Editing an antibody Fv against a DUF3303 domain-containing protein

The surface this antibody covered combined a helical stretch, a neighbouring strand and the loop joining them, along with a few residues nearer the N-terminus. It belonged to a DUF3303 domain-containing protein from the Terrabacteria group. All structures and outcomes here were predicted by a model rather than measured, and real binding may differ.

Target sequence: MLFHVTHIHSPETCPAHDPEQARATFGKILGSAEEIGVKLVGAWVDGPAHTAYFVVETDSAEKLFDLFYPALDIASAEISPVEDTLALFKRRFAEQKG

Starting Fv: VH: QVQLQESGAELVRPGASVKLSCKASGYNDNIRPMNWVKQRPGQGLEWIGNIIFLIGKANYNQKFKDKATLTVDKSSNTAYIQLSSPTSEDSAVYYCTRLHQGVFYWGQGTTLTVSA VL: DIQLTQSPALMSASPGEKVTMTCSASSSVSYMYWYQQKPRSSPKPWIYLTSKLASGVPARFSGSGSGTSYSLTISSMEAEDAATYYCQQDGPYTSTFGGGTKLELK

Structure prediction before any mutation:
């Protein structure tokens, strides 16, 4: 199952000027996904907005908690289940082709 | 703007089931635990437990494991605490609190009075 | 579970005095949070992430510490600072409050 993650920190908690905090949060998320059993499909950052976006795949919501917990003290996160729109669109219109 | 709105004050008889609520608004953080805290008059703050909205998993202070049941309604972004078999020892102010971007936000508190 | 021990439980200070109170954790924690509470009032966030002041907190307050030892300091006591102060640690599965330090105006 695919999940979209929006991860926002405040300017006051921004890890951009604290390499140790950045490693303990974002570095740990990026580095531990495979070991926890979460496939990291993509990760992006909008630095000016203090926002990171992730798309991940896993069979367990508890694994999502384990993966993103390192950033909970300095940030907030919203996790939503999503579907691959391109795959969904192709399947729908393939059924209409005769 | 993050806000936690608790249900109103309750007066209950001993043994009557009671369920208090805490509605979160302002930002949809569904992985951050919602905490419940008890404070009796003139006493300190006691952590009751927390619950994670995304997975519905609750964690409890051992002291409250047989007293409190924490649940969530994801669709309304609301957390609940149910107190089993209330006694006068359960008369207290109950707070919900949740970490958001480094800062703990607190509800206004719900006063529960368990009559003799 | 991590236990927090606040010291002293009760203290007094005259206006202008430097005040320091401590919060000791039974094992290492990442951050300490502090609250001010006055009678008949709910706890107010005071210091977050160990050393950052919550909105509206006077600059005479500071927080510091790491590992198992944390402190809240008032550089110059004022009458309005008389209150009970609580420390808190937070983790994924538990959160803990200290027993409080009651600060009285001498």
């Amino acid at each position: 199952m695919l999940f979209h993650v929006t991860h926002i920190h405040s300017p006051e908690t921004c890890p951009a000027h604290d390499p140790e905090q950045a490693r303990a949060t974002f570095g740990k998320i990026l580095g531990s996904a495979e070991e926890i059993g979460v496939k990291l499909v993509g990760a992006w950052v909008d630095g000016p907005a203090h926002t990171a976006y992730f798309v991940v795949e896993t069979d367990s919501a508890e694994k999502l908690f384990d993966l993103f917990y390192p950033a909970l003290d300095i940030a907030s996160a919203e996790i939503s289940p999503v579907e691959d729109t391109l795959a969904l669109f192709k399947r729908r219109f393939a059924e209409q082709k005769g | 703007q993050v806000q936690l709105q608790e249900s109103g004050a309750e007066l209950v008889r001993p043994g009557a089931s009671v369920k208090l609520s805490c509605k979160a608004s302002g930002y949809n953080d569904n992985i951050r635990p919602m905490n419940w805290v008890k404070q009796r008059p003139g006493q300190g703050l006691e952590w009751i437990g927390n619950i994670i909205f995304l997975i519905g998993k609750a964690n409890y202070n051992q002291k409250f494991k047989d007293k409190a049941t924490l649940t969530v309604d994801k669709s309304s972004n609301t957390a609940y605490i149910q107190l089993s078999s209330p006694t006068s020892e359960d008369s207290a102010v109950y707070y919900c609190t949740r970490l958001h971007q480094g800062v703990f936000y607190w509800g206004q508190g719900t006063t529960l009075t368990v009559s003799a | 579970d991590i236990q927090l021990t606040q010291s002293p439980a009760l203290m007094s200070a005259s206006p202008g005095e430097k005040v320091t109170m401590t919060c000791s954790a039974s094992s290492s924690v990442s951050y300490m949070y502090w609250y001010q509470q006055k009678p008949r009032s709910s706890p107010k966030p005071w210091i977050y992430l160990t050393s950052k002041l919550a909105s509206g907190v006077p600059a005479r307050f500071s927080g510091s510490g790491s590992g198992t030892s944390y402190s809240l300091t008032i550089s110059s006591m004022e009458a309005e600072d008389a209150a009970t102060y609580y420390c808190q640690q937070d983790g994924p599965y538990t959160s803990t409050f200290g027993g409080g330090t009651k600060l009285e105006l001498k």

Numbering is sequential along each chain and follows no antibody scheme. Binder residues are labelled heavy or light. Each mutant was compared with the parent, the best design up to that point.

Mutant 1. The heavy Asn30→Phe form was predicted to grip the target far less tightly. In CDR-H1, the asparagine had paired backbone to backbone with target Ala77 and hydrogen-bonded to the backbone of target Ile79. With phenylalanine, no reliable complex emerged. A bulky ring unable to donate a hydrogen bond probably suited this strand poorly, and the edit was dropped.

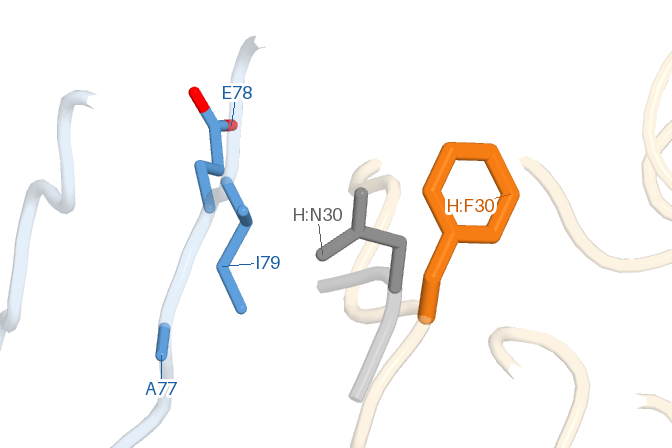
Heavy Asn30→Phe beside target Ala77, Glu78 and Ile79, with the old side chain gray, the new one orange and target residues blue. Here and below, any dashes link polar atoms that lie close in one sampled model; the text counts only contacts that most of the models share.

Mutant 2. Heavy Gln101→Val was a probable impairment, by prediction. From CDR-H3, the glutamine had hydrogen-bonded to target Ser76 and the backbone of Ile8 while resting against His9 and Ala75. The model could not place the mutant with confidence, perhaps because short, branched valine lacked the reach. The parent stood.

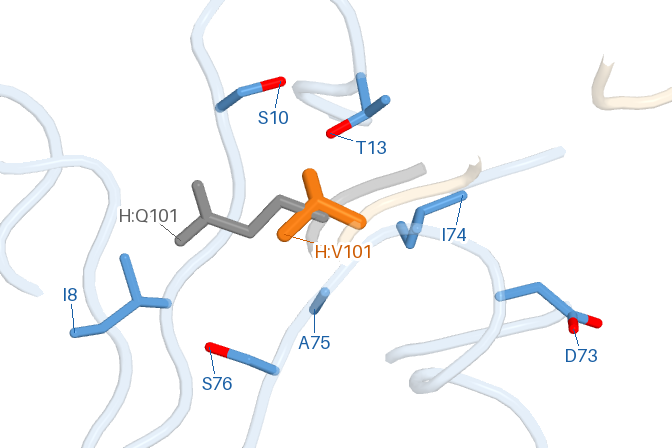
Heavy Gln101→Val with target Ile8, Ser10, Ala75 and Ser76.

Mutant 3. From what the model said, heavy Leu99→Arg with heavy Gln101→Lys likely enhanced binding. In CDR-H3, heavy Leu99 had leaned on target Asp73, whereas the arginine only grazed Asp73 and Tyr69. Heavy Lys101 lay along target Ile8, His9 and Ser10, and its backbone hydrogen-bonded to Ser76. Heavy Ile31 also reached target Phe68, though heavy Asn30 lost its backbone pairing. Positive charge near an aspartate and a long, flexible side chain were both plausible advantages, but their effects could not be separated. Both edits were carried forward.

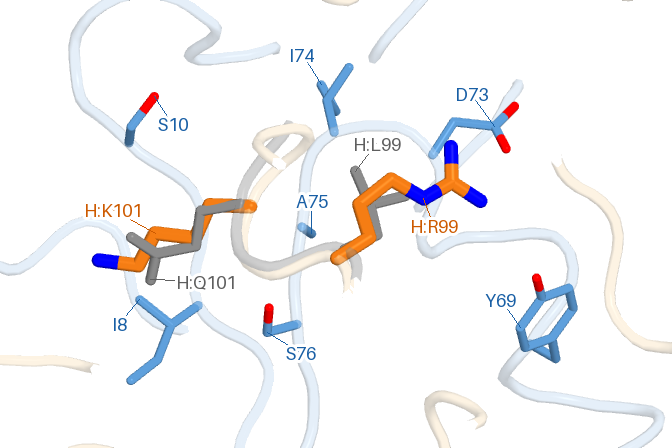
Heavy Leu99→Arg and Gln101→Lys with target Ile8, Ser10, Tyr69, Asp73 and Ser76.

Mutant 4. With heavy Arg32→Asn swapped in, the Fv ended up a stronger binder in the model. The CDR-H1 arginine had lain against target Tyr69 and Leu72, hydrogen-bonding to Tyr69 and the backbones of Leu72 and Ala75. Asparagine kept only the Leu72 packing and the Ala75 bond. However, heavy Arg99 now bonded to the target Leu72 backbone, and heavy Asn30 regained its pairing with target Ala77. The smaller residue may have let its neighbours settle. This became the parent.

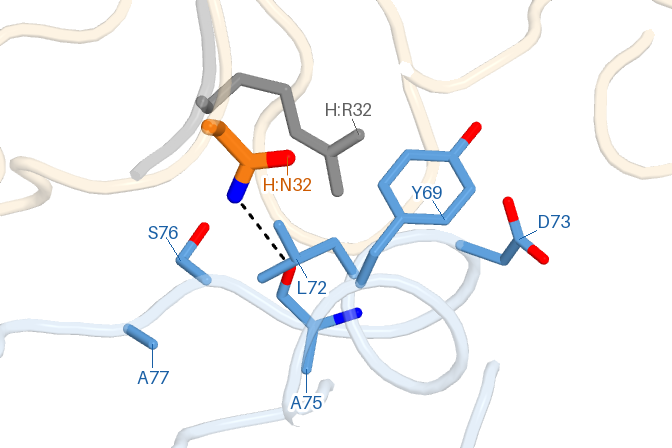
Heavy Arg32→Asn with target Tyr69, Leu72 and Ala75.

Mutant 5. I'd call heavy Gly56→Asp with heavy Lys57→Leu a predicted winner for binding. Neither new CDR-H2 residue touched the target consistently, and the lysine's salt bridge to target Glu62 was gone, so local contacts did not explain the gain. Elsewhere, heavy Tyr27 settled against target Ile8 and Ser76 and hydrogen-bonded to the Thr6 backbone, while light Tyr93 lost a bond to target Asp66. The effect may have been indirect. Both edits were kept.

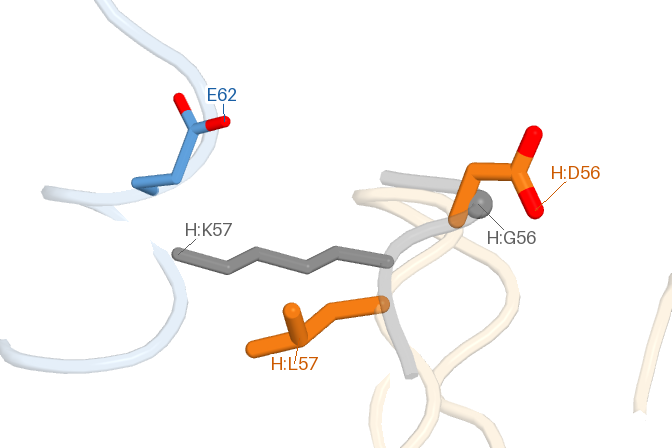
Heavy Gly56→Asp and Lys57→Leu with target Glu62.

Mutant 6. The form carrying heavy Asp29→Pro and light Tyr48→Phe was expected to hold the target much more loosely. In CDR-H1, proline still touched target Ser76 but lost the aspartate's hydrogen bond to it, and its ring may have constrained the loop. The light framework tyrosine had only brushed target Glu12 and Thr13, and phenylalanine made no lasting contact. The proline seemed the likelier cause, though it was not tested alone. Neither edit was kept.

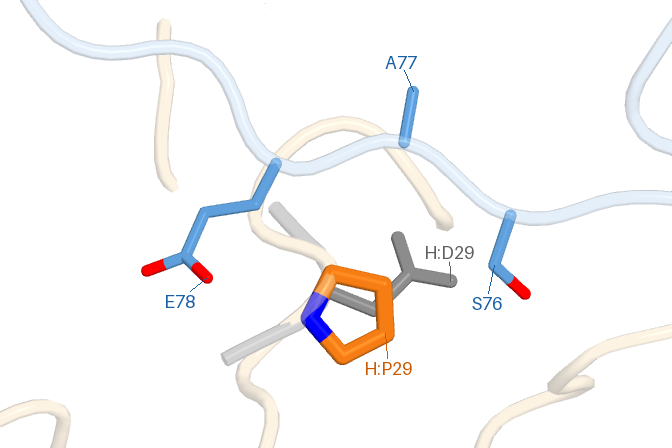
Heavy Asp29→Pro with target Ser76, Ala77 and Glu78.

Mutant 7. Heavy Ile31→Pro with heavy Lys101→Ile came out of the prediction as a probable severe impairment, and the Fv docked differently. Heavy Ile31 had nestled among target Phe65, Phe68, Leu72 and Ala77, of which proline reached only Leu72. Heavy Ile101 left the lysine's site along target Ile8 to Ser10 for Thr13 and Ile74, with its backbone bonding to Gln21 and Asp73. Either loss could have unseated the binder, and the parent stayed.

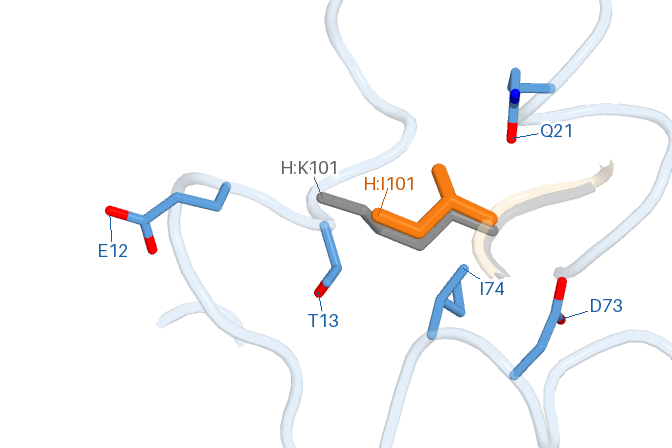
Heavy Lys101→Ile with target Thr13, Gln21, Asp73 and Ile74, the old binder overlaid on the new pose.

Mutant 8. According to the model, light Leu49→Tyr likely diminished binding greatly. The CDR-L2 leucine had rested on target Asp73, while the tyrosine met target Gln21 and Ala24 in a changed binding orientation. The larger ring may not have fitted in the leucine's place. The edit was discarded.

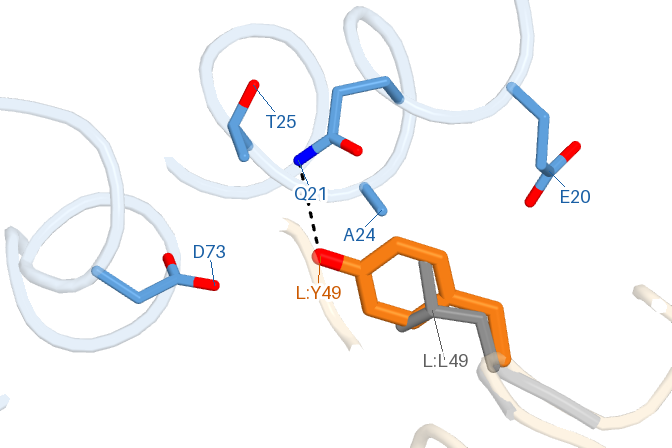
Light Leu49→Tyr with target Gln21, Ala24 and Asp73, the old binder overlaid on the new pose.

Mutant 9. Swapping in heavy Gly102→Leu left a much weaker predicted binder. The CDR-H3 glycine had just skimmed target Thr13, Asp73 and Ile74. Leucine pressed against target Gln21, Thr25 and Ile74 and bonded to Asp73 through its backbone, but the Fv sat differently. Glycine's small size or backbone freedom probably mattered more than those new contacts, and it was retained.

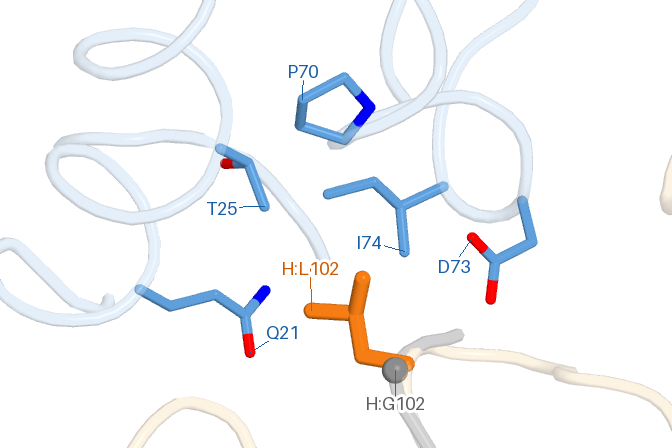
Heavy Gly102→Leu with target Gln21, Thr25, Asp73 and Ile74, the old binder overlaid on the new pose.

Mutant 10. I'd count light Pro92→Arg a winner for modelled binding. The CDR-L3 proline had sat against target Phe65 and Tyr69. Arginine kept the Tyr69 contact, hydrogen-bonded to it through its own backbone and formed a salt bridge with target Asp66. Those polar gains apparently outweighed a new close approach between light Asp90 and the like-charged target Asp73. This mutant became the parent.

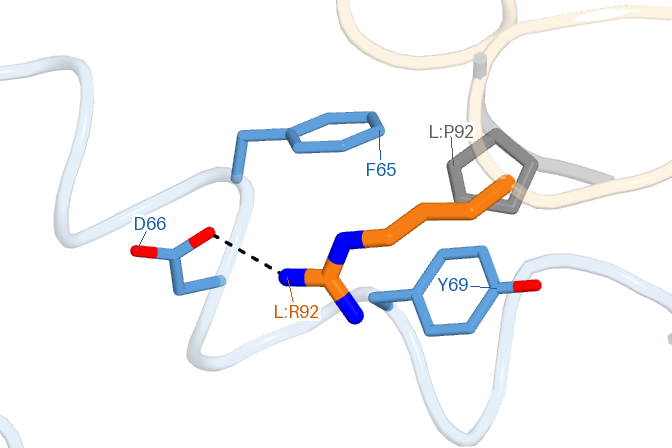
Light Pro92→Arg with target Phe65, Asp66 and Tyr69.

Mutant 11. The heavy Lys101→Arg and light Arg92→Leu form had a far looser predicted grip. Light Leu92 lay against target Phe65 and Tyr69 but gave up the Asp66 salt bridge and the Tyr69 hydrogen bond. Heavy Arg101 stayed beside target Ile8 and His9, exchanging Ser10 for packing against Ala75 and Ser76. Heavy Tyr27 meanwhile lost its hold on target Thr6, Ile8 and Ser76. The missing salt bridge or crowding by the bulkier heavy Arg101 could have been responsible. Both edits were dropped.

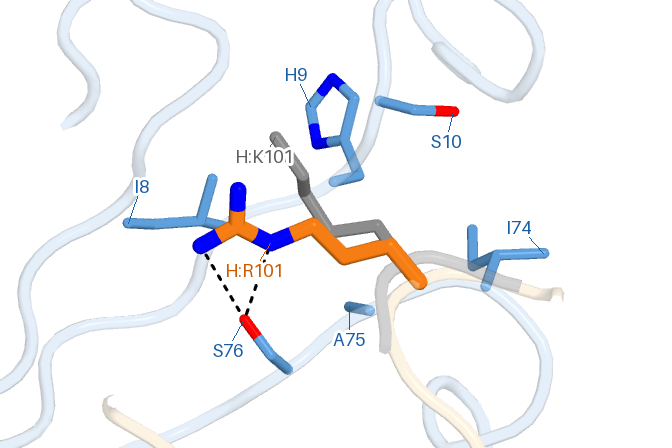
Heavy Lys101→Arg with target Ile8, His9, Ser10, Ala75 and Ser76.

Mutant 12. For heavy Tyr27→His with heavy Asn32→Phe, the prediction was a probable large impairment, with no dependable placement on the target. The tyrosine had hydrogen-bonded to the backbones of target Thr6 and Glu78 while covering Ile8, Ser76 and Ala77, a span histidine may have been too short for. Phenylalanine's ring could not replace the asparagine's bond to target Ala75. Either CDR-H1 edit might have sufficed, and the parent stood.

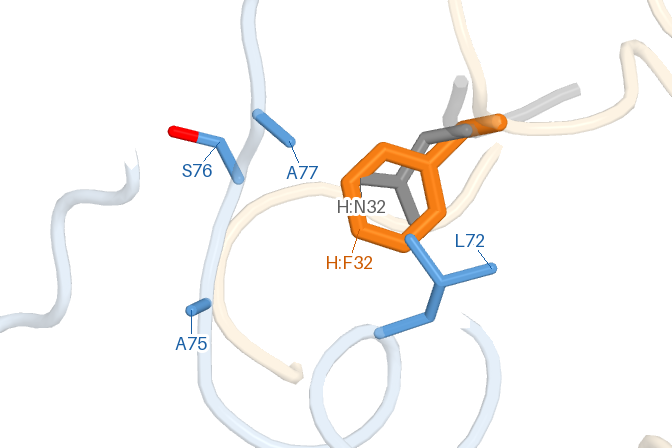
Heavy Asn32→Phe with target Leu72, Ala75, Ser76 and Ala77.

Mutant 13. The model indicated that heavy Asp29→Gln with light Tyr93→Asp likely diminished binding. Glutamine touched target Ser76 without hydrogen-bonding to it, as proline had. In CDR-L3, aspartate abandoned the tyrosine's contact with target Phe65, a ring poorly suited to a charged partner. Heavy Tyr27 also lost its bonds to the target backbone. The edits could not be judged separately, and neither was kept.

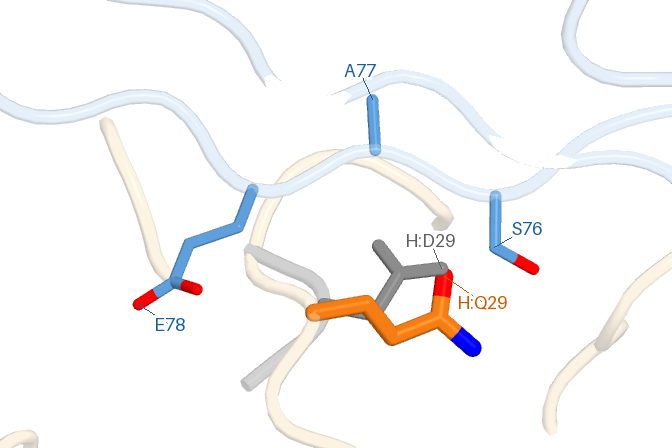
Heavy Asp29→Gln with target Ser76, Ala77 and Glu78.

Mutant 14. With heavy Asn30→Leu in place, the computed binding ended up far weaker. Leucine scarcely reached target Ala77 and Ile79, to whose backbones the asparagine had been bonded, and heavy Asn32 lost its bond to target Ala75. Leucine is close to asparagine in size, so this result and the earlier phenylalanine suggested a need for the polar amide. The asparagine stayed.

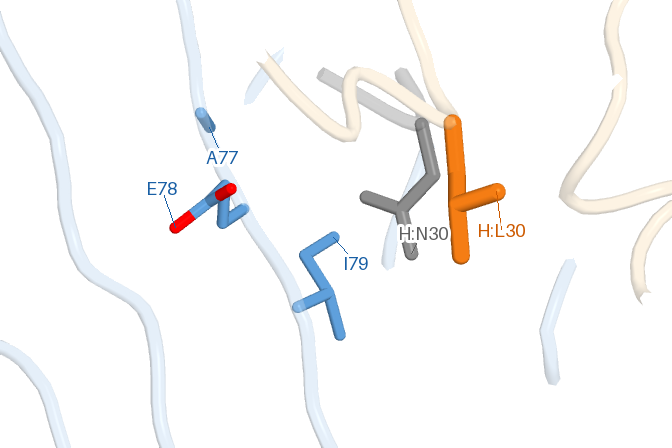
Heavy Asn30→Leu with target Ala77, Glu78 and Ile79.

Mutant 15. I'd call heavy Arg99→Glu a major loser for predicted binding. In the parent, the arginine formed a salt bridge with target Asp73 and hydrogen-bonded to the Leu72 backbone. The glutamate mutant found no convincing binding position. Since uncharged leucine had been tolerated here earlier, repulsion from target Asp73 was the likely cause. The edit was rejected.

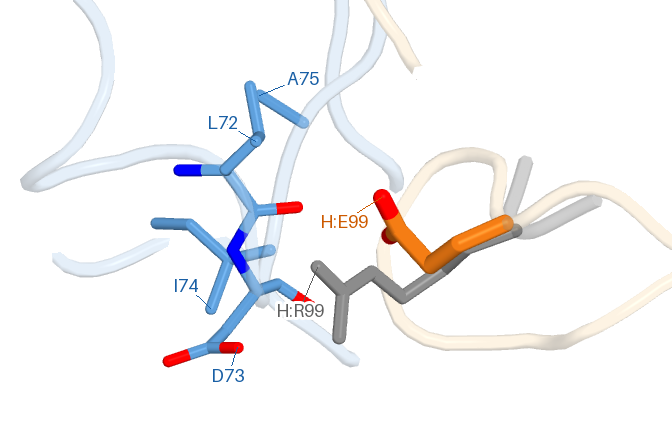
Heavy Arg99→Glu with target Leu72, Asp73, Ile74 and Ala75, the mutant overlaid on the parent's pose.

The best design overall was mutant 10, with a confidently modelled interface and much better predicted binding than the starting Fv. It carried heavy Arg32→Asn, Gly56→Asp, Lys57→Leu, Leu99→Arg and Gln101→Lys, plus light Pro92→Arg.

Final Fv: VH: QVQLQESGAELVRPGASVKLSCKASGYNDNINPMNWVKQRPGQGLEWIGNIIFLIDLANYNQKFKDKATLTVDKSSNTAYIQLSSPTSEDSAVYYCTRRHKGVFYWGQGTTLTVSA VL: DIQLTQSPALMSASPGEKVTMTCSASSSVSYMYWYQQKPRSSPKPWIYLTSKLASGVPARFSGSGSGTSYSLTISSMEAEDAATYYCQQDGRYTSTFGGGTKLELK

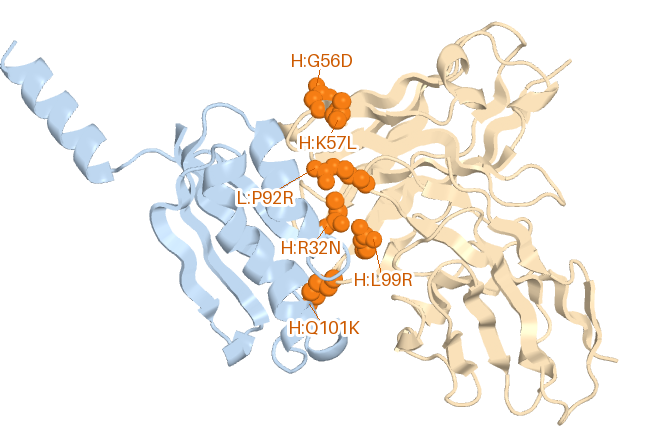
The final complex, with the target pale blue, the binder pale orange and side chains that differ from the start as orange spheres.

The predictions favored hydrogen-bonding partners along the target's strands and the adjoining loop. Heavy Asn30, facing target Ala77 and Ile79, had the clearest support, alongside compact heavy Asn32 at target Ala75. Heavy Tyr27 and Asp29 also looked worth keeping, although they were only changed in pairs. The target's hydrophobic patch around Phe65, Phe68 and Leu72 was met by heavy Ile31, with heavy Ile52, heavy Ile55 and light Tyr93 also covering Phe65. The best design answered target Asp66 and Asp73 with positive charge, from light Arg92 and heavy Arg99 respectively, and laid long, flexible heavy Lys101 along target Ile8 to Ser10.

The predictions disfavored hydrophobic replacements for heavy Asn30, negative charge at heavy 99, and added bulk at heavy Gly102 or light Leu49. Short, branched residues at heavy 101 and prolines at heavy 29 or 31 also fared poorly, though most of that evidence came from paired edits.